# Shaping a minibinder against a peptidase MA-like domain

The target, a peptidase MA-like domain-containing protein from Actinoplanes awajinensis: MLAYASGQGKYGFDIVVRMSMFAGGKRDLRVTLQHEFGHAVTLMGIAPQRTFADRDTVLTEGIAEYIGEGAASPLRSERLPEVRRYLRDNAVLDLDFSWPRQESSVDTVSGAYGVGHFAVTCLVKKFGQDKMFAYFDARVRQGQDTDRASETVFGKPWQTVSSDCAAWIYKTAGVKR

The starting binder, 73 residues long: MDDYELRLRIDVEKEIDEETGREQLPVTITLTLYDEDGGVIKSRSRRLRIDDPTSFMSKFFRALLRLFDDFLD

A model of the two together, with the target as the first chain:
């Protein structure tokens, strides 16, 4: 996958793949490309030196998964078994949980992506897609204070929104806390 | 598997509205499939405008879904 910035008042990037890399067919290719393109567009125009907080990873990856799956239900995702395992093995008390380390198993990482998909879906369900993106913009893109961004966008403290969605994830995935 | 190449491209261009002199930021997203010799087999585009940063991501998402639907029909 390649990205570049165009000069002369333009900005552009490419994601270029060989079709032979995707034995899973059109759906696997579509989900993957939409996920990566989601990253590029949702993070477009942020200053290159900007440092993101580690806990922003849940929202950053969750939004990319939400876009990659075309807003389909996370209950229909191929990641659902790994999500259930992740929730059994890890206490997810909020939407700012620590992202799996690089050496984590493929199944653990898949589960975390799926939990991120659930998290963003919860925000969309509760507040609508526009407010979910507005919160991401305020918190992640612009670096606003987490609670101030949540009060402004959702009308509620982030701790309340975040913990309510964590509980909703367990209930919806059918995993006891 | 096929050696065909698929390219998903975003272009953000700066335009000046000729009537007002104001800057506009049209965004074009393009999906193109190339054969092994670099010939274009299929290409589809969607255009959207960055007028409001808050709604841009929702507009982008809708355009992206429609682009893939059109391309894969």
């Amino acid at each position: 996958m390649l990205a570049y910035a165009s000069g002369q008042g333009k900005y552009g990037f490419d994601i270029v793949v060989r079709m032979s890399m995707f034995a899973g067919g059109k759906r696997d290719l579509r989900v993957t490309l939409q996920h990566e393109f989601g990253h590029a567009v949702t993070l477009m125009g942020i200053a290159p030196q900007r440092t993101f907080a580690d806990r922003d990873t849940v929202l950053t990856e969750g939004i990319a998964e939400y876009i990659g799956e075309g807003a389909a239900s996370p209950l229909r995702s191929e990641r659902l078994p790994e999500v259930r395992r992740y929730l059994r093995d890890n206490a997810v008390l909020d939407l700012d949980f620590s992202w799996p380390r690089q050496e984590s198993s493929v199944d653990t990482v898949s589960g975390a992506y799926g939990v991120g998909h659930f998290a963003v879906t919860c925000l969309v369900k509760k507040f609508g897609q526009d407010k979910m993106f507005a919160y991401f913009d305020a918190r992640v893109r612009q670096g606003q204070d987490t609670d101030r961004a949540s009060e402004t966008v959702f009308g509620k403290p982030w701790q309340t929104v975040s913990s309510d969605c964590a509980a909703w994830i367990y209930k919806t995935a059918g995993v006891k806390r | 598997m096929d050696d065909y190449e698929l390219r998903l491209r975003i272009d953000v261009e700066k335009e000046i509205d000729e009537e007002t002199g104001r800057e506009q930021l049209p965004v074009t997203i393009t999906l193109t499939l190339y054969d092994e010799d670099g010939g274009v087999i299929k290409s589809r585009s969607r255009r959207l405008r960055i007028d409001d940063p808050t709604s841009f991501m929702s507009k982008f998402f809708r355009a992206l879904l429609r682009l893939f639907d059109d391309f894969l029909d």

The site combines a strand edge with a group of helices. The binder's first strand pairs, backbone to backbone, with the target strand running from Y11 to R18. The binder's helix lies across target L33, F37, V41 and F133, with target R30 near its C-terminal end.

Every statement about binding is inferred from computed structures, and nothing has been measured. Each variant is compared with the current lead, at first the starting binder.

## The strand edge and the helix face

Does V12->W with F68->Y leave the binder's affinity intact?

No, predicted affinity drops, and the start remains the lead. At the end of the binder's first strand, W12 keeps valine's contacts with target Y11 and M44 and adds target G12 and F13. On the helix, Y68 gains a hydrogen bond to the backbone of target R30 but lets go of target Q34. Binder F61 also loses target Y66, Q129 and F133, so the larger side chains may unsettle the helix, though neither can be singled out.

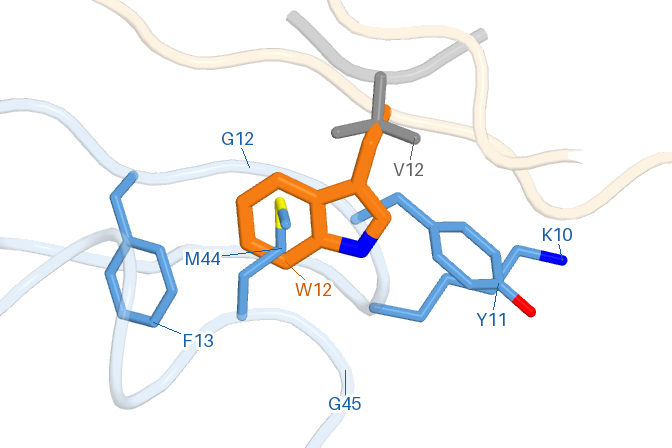
V12->W near target Y11, F13 and M44, with the old side chain gray, the new one orange and target residues blue. Here and below, any dashes link polar atoms that lie close in one sampled model; the description keeps to bonds found in a majority of the models.

Would ordering F61->E with L65->M give me a better binder?

No, a far worse one by prediction, with no reliable placement on the target. Binder F61 normally rests against target Y66, I67, A71 and F133, while the backbone of binder L65 hydrogen-bonds to target R30. Putting a charge into the ring's largely nonpolar surroundings is the likelier cause, although both helix positions change together.

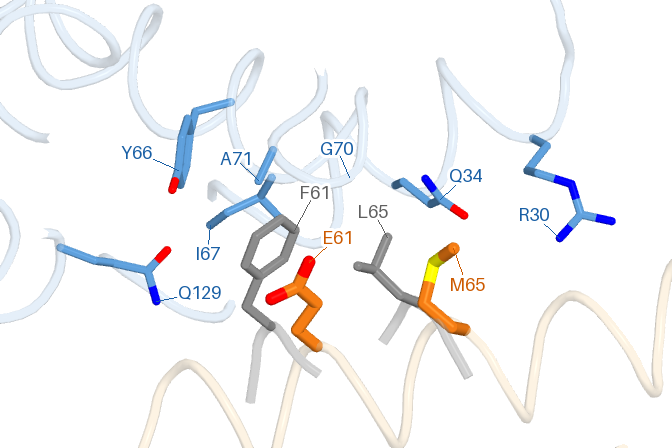
F61->E and L65->M with target R30, Y66, I67 and Q129.

Could you tell me whether Y4->I makes this a weaker binder?

Not weaker, just about equivalent in the model, and the substitution is not kept. In the binder's opening loop, isoleucine preserves both the backbone hydrogen bond to target M19 and the packing against it. The tyrosine ring appears dispensable here.

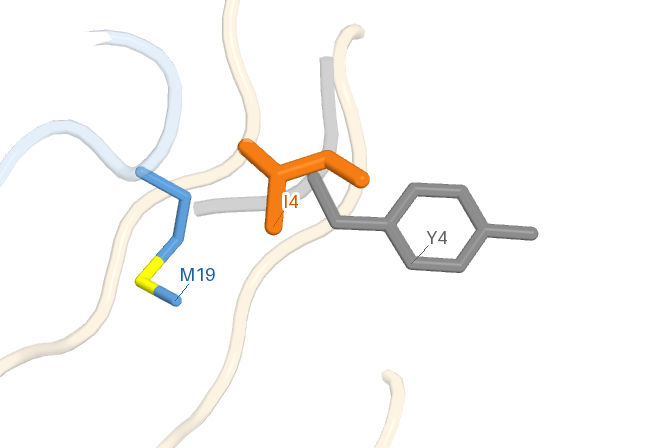
Y4->I beside target M19.

Is the variant with M57->F and D69->R worse at binding than the current lead?

No, they are predicted to be comparable, so the lead stays. Early in the helix, F57 holds on to target T42 and F133 and trades target F136 and D137 for V41 and R141. Further along, R69 replaces a salt bridge to target R30 with a nearby like charge. Either the bridge matters little or the new ring offsets its loss.

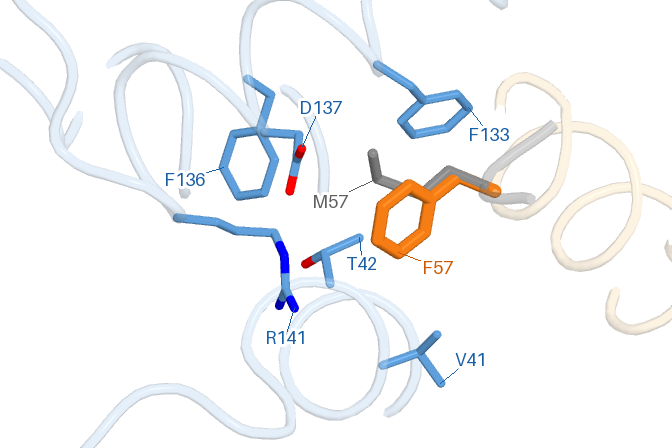
M57->F among target V41, T42, F133 and R141.

## In and around the hydrophobic patch

Is I10->A with F60->Y affinity-enhancing, affinity-reducing or neutral?

Affinity-enhancing, by prediction, and both substitutions enter the lead. On the binder's strand, A10 gives up target F37 but keeps its backbone bond and packing with target F13. From the helix, Y60 retains target F37 and V41 and also reaches F13 and M44. Trimming one side chain may make room for the other, but their contributions cannot be separated.

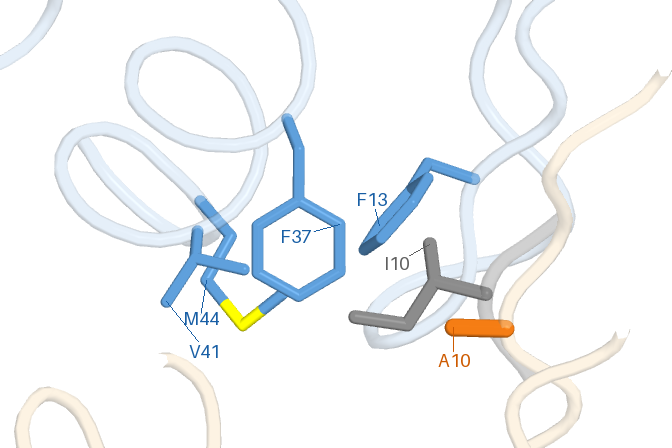
I10->A near target F13, F37, V41 and M44.

Is binding better after M57->L, or not?

It is not. Computed binding is worse, and methionine stays. Both side chains touch target T42 and F133, but leucine picks up target V41 and loses R141. Since this substitution comes alone, it suggests that shorter, branched leucine fits this spot less well than flexible methionine.

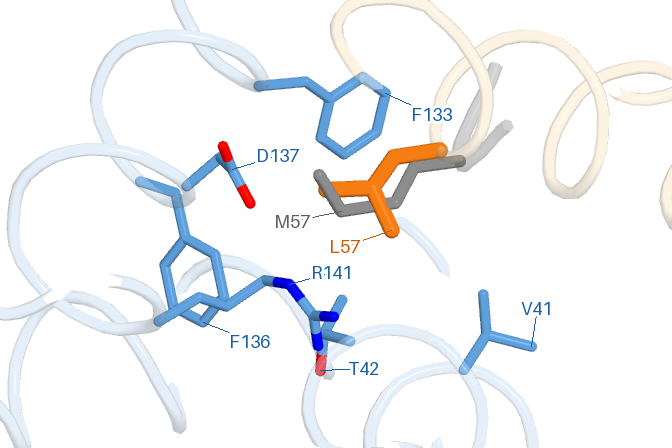
M57->L with target V41, T42, F133 and R141.

Does affinity survive I29->G, L64->I and F68->K together?

No, predicted affinity falls sharply, no convincing complex forms, and the lead is unchanged. Binder I29, on the third strand, only grazes target F37, but glycine there could loosen the binder's own sheet. Binder L64 lies against target Q34 and F37, and isoleucine is less comfortable in a helix. Binder F68 covers target R30, L33 and Q34, where lysine would put a positive charge near both a leucine and an arginine. Any of these could contribute.

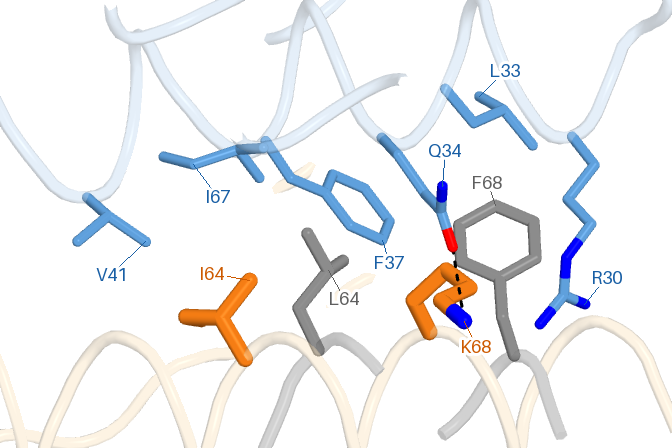
F68->K and L64->I with target R30, L33, Q34 and F37.

Would I get a better binder by ordering L6->E, R7->Q and V12->E?

No, the model expects a much worse binder and cannot settle on how it docks, so none is kept. All three sit on the pairing strand. Binder L6 normally nestles against target M19, L29 and L33, binder R7 forms a salt bridge with target D14, and binder V12 touches target Y11. The variant charges two nonpolar positions and removes that bridge, which plausibly undermines the whole strand.

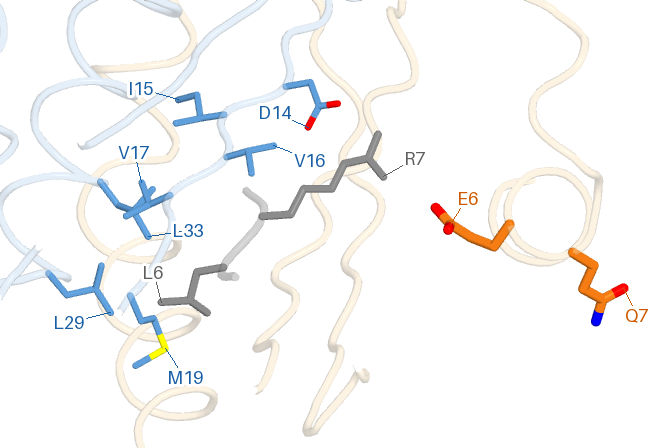
L6->E and R7->Q, laid onto the earlier design's pose, near target D14, V16, M19, L29 and L33.

I wonder, do D3->E, Y60->F and L64->S make a weaker binder?

Yes, a far weaker one in the prediction, and the lead stands. In the opening loop, E3 keeps the salt bridge to target R18 but loses the hydrogen bond to target S20. F60 touches the same target residues as tyrosine did, while S64 keeps target F37 and loses Q34. A polar hydroxyl beside F37 may be unwelcome, but these modest contact changes do not explain so large a drop.

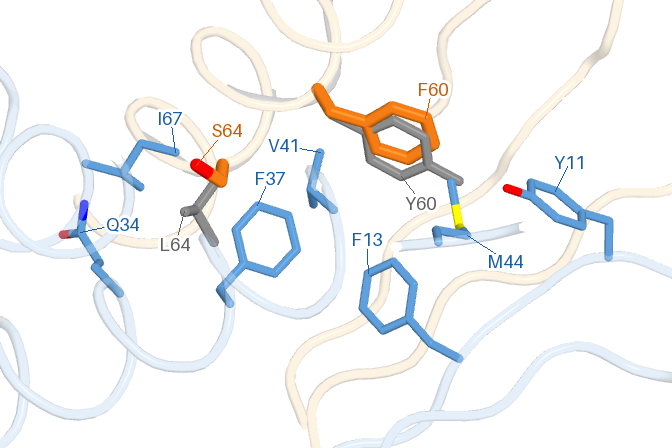
Y60->F and L64->S with target F13, Q34, F37, V41 and M44.

## Along the binder's helix

Does the variant with G39->N, L64->G and L72->F bind worse than the current lead?

No, it is predicted to bind better, and it becomes the lead with all three substitutions. Binder position 39, in a loop, makes no lasting target contact either way. G64 gives up target Q34 and only brushes F37. At the helix end, leucine scarcely reached target R30, whereas F72 lies against both R30 and L33.

An aromatic ring suits an arginine next to a leucine, so F72 is a plausible source of the gain. Removing the side chain at 64 might also let the helix settle differently. Neither idea is tested alone.

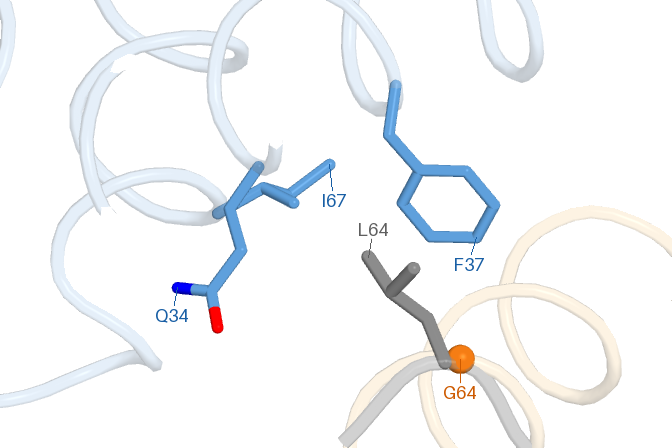
L64->G near target Q34, F37 and I67.

How should D2->A, K14->E and M57->L be classed together: affinity-enhancing, affinity-reducing or neutral?

Affinity-reducing in the model, so they are left behind. Near the binder's N-terminus, A2 loses the backbone hydrogen bond to target S20, and loop position 14 has no consistent target contact before or after. L57 keeps target V41, T42, F133 and R141 but loses D137. The result agrees with leucine's earlier showing, though R141 is retained this time, so losing that particular contact cannot explain both.

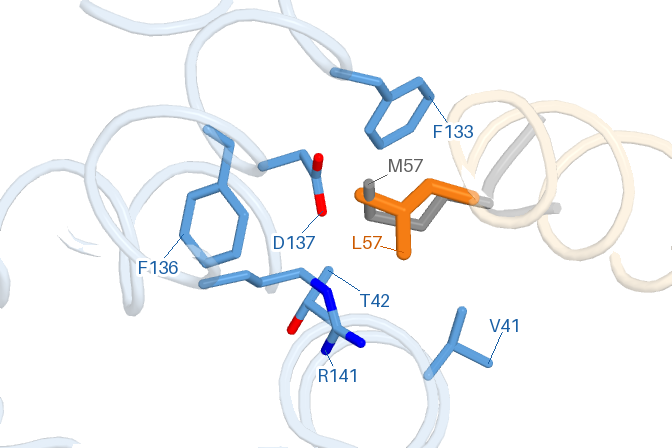
M57->L with target T42, F133, D137 and R141.

Is binding any better after Y60->V?

Yes, predicted binding is better, and V60 joins the lead. Valine keeps target F37 and V41 while giving up target F13, M44 and a hydrogen bond to the backbone of target Y11. Meanwhile, binder V12 regains its own backbone bond to target Y11. With the lead's other changes in place, a compact side chain may let the strand and helix seat more comfortably, even though it touches less.

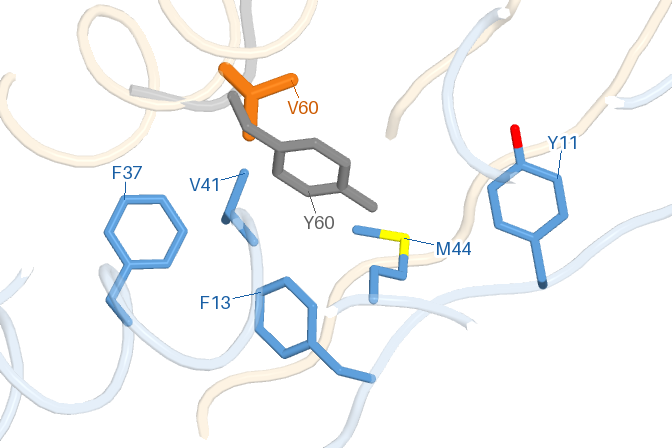
Y60->V among target Y11, F13, F37, V41 and M44.

## The binder's loops and the pocket beside target F133

Do E13->D, L25->Y and F61->H leave affinity intact?

No, computed affinity drops steeply, and the lead holds. In the loop after the binder's first strand, the shorter D13 no longer reaches target K10. On the third strand, Y25 loses leucine's faint touch on target Y11. H61 keeps target I67 and F133 but loses F37, G38, V41 and T42. A smaller, more polar ring probably suits this pocket poorly, although the other substitutions may share responsibility.

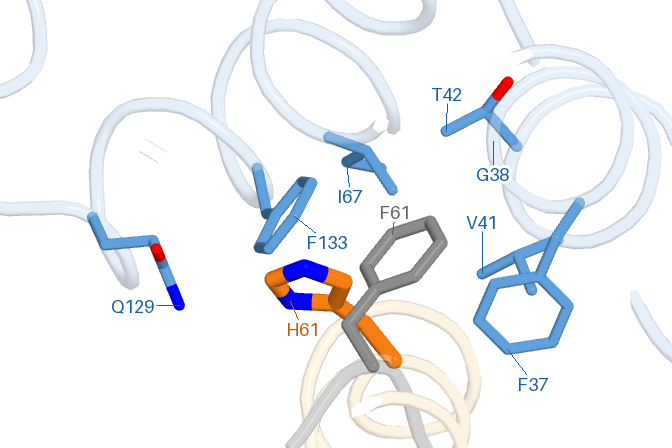
F61->H with target F37, G38, V41, T42, I67 and F133.

Would ordering P53->E give me something better than I have now?

No, a worse binder is expected, so proline stays. Neither residue makes steady contact with the target, and the contacts offer no explanation. Proline may help by stiffening the binder loop that leads into the helix.

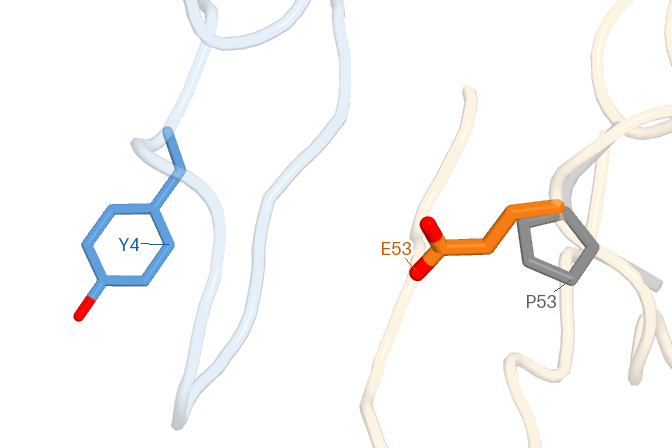
P53->E with target Y4.

Might E13->D, F61->Y and F72->M make this a weaker binder?

Yes, it is predicted to be weaker, and these are not adopted. D13 again loses target K10. Y61 keeps target I67 and F133 and reaches Q129, but leaves F37, G38, V41 and T42, perhaps because its hydroxyl does not fit there. M72 keeps target R30 and exchanges L33 for L29. This variant shares E13->D with the histidine variant, so neither isolates position 61.

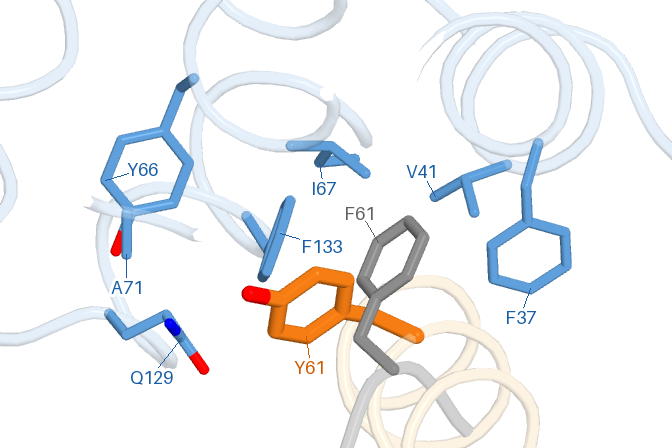
F61->Y with target F37, V41, I67, Q129 and F133.

## The whole complex

The best design is the lead reached with Y60->V. Relative to the start it carries I10->A, G39->N, F60->V, L64->G and L72->F. It is predicted to bind far better, with a confidently modelled interface.

Its sequence: MDDYELRLRADVEKEIDEETGREQLPVTITLTLYDEDGNVIKSRSRRLRIDDPTSFMSKVFRAGLRLFDDFFD

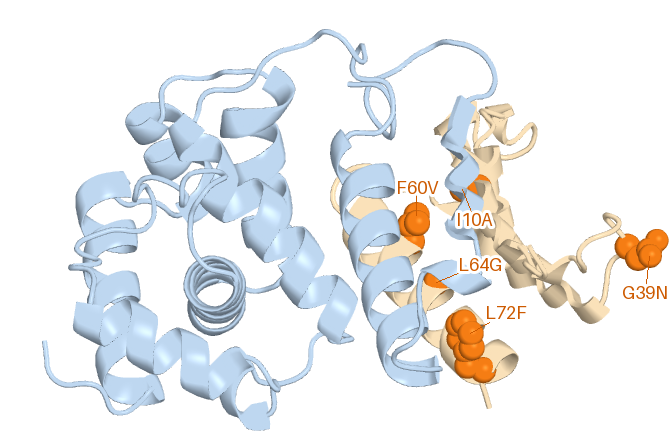
The final complex, with the target pale blue, the binder pale orange and side chains that differ from the start as orange spheres.

## What this target wants from a binder

The predictions favor a strand paired along the target's exposed edge, with nonpolar binder residues at 6, 8 and 12 and binder R7 facing target D14. Binder position 4 pairs through its backbone and accepts isoleucine as well as tyrosine.

On the binder's helix, they favor F61 in the pocket lined by target F37, V41, I67 and F133, with M57 beside it and F68 and F72 over target L33. Around target F37, small side chains do well together: binder A10, V60 and G64. Small is not sufficient, since the variant with S64 fares badly.

The clearest things to avoid are leucine at binder position 57 and glutamate in place of binder P53, each unfavorable on its own. Evidence from combined substitutions also argues against charges at binder positions 6, 12, 61 and 68, and against polar rings at 61. Overall, the predictions favor a well-fitted nonpolar face over simply adding contacts.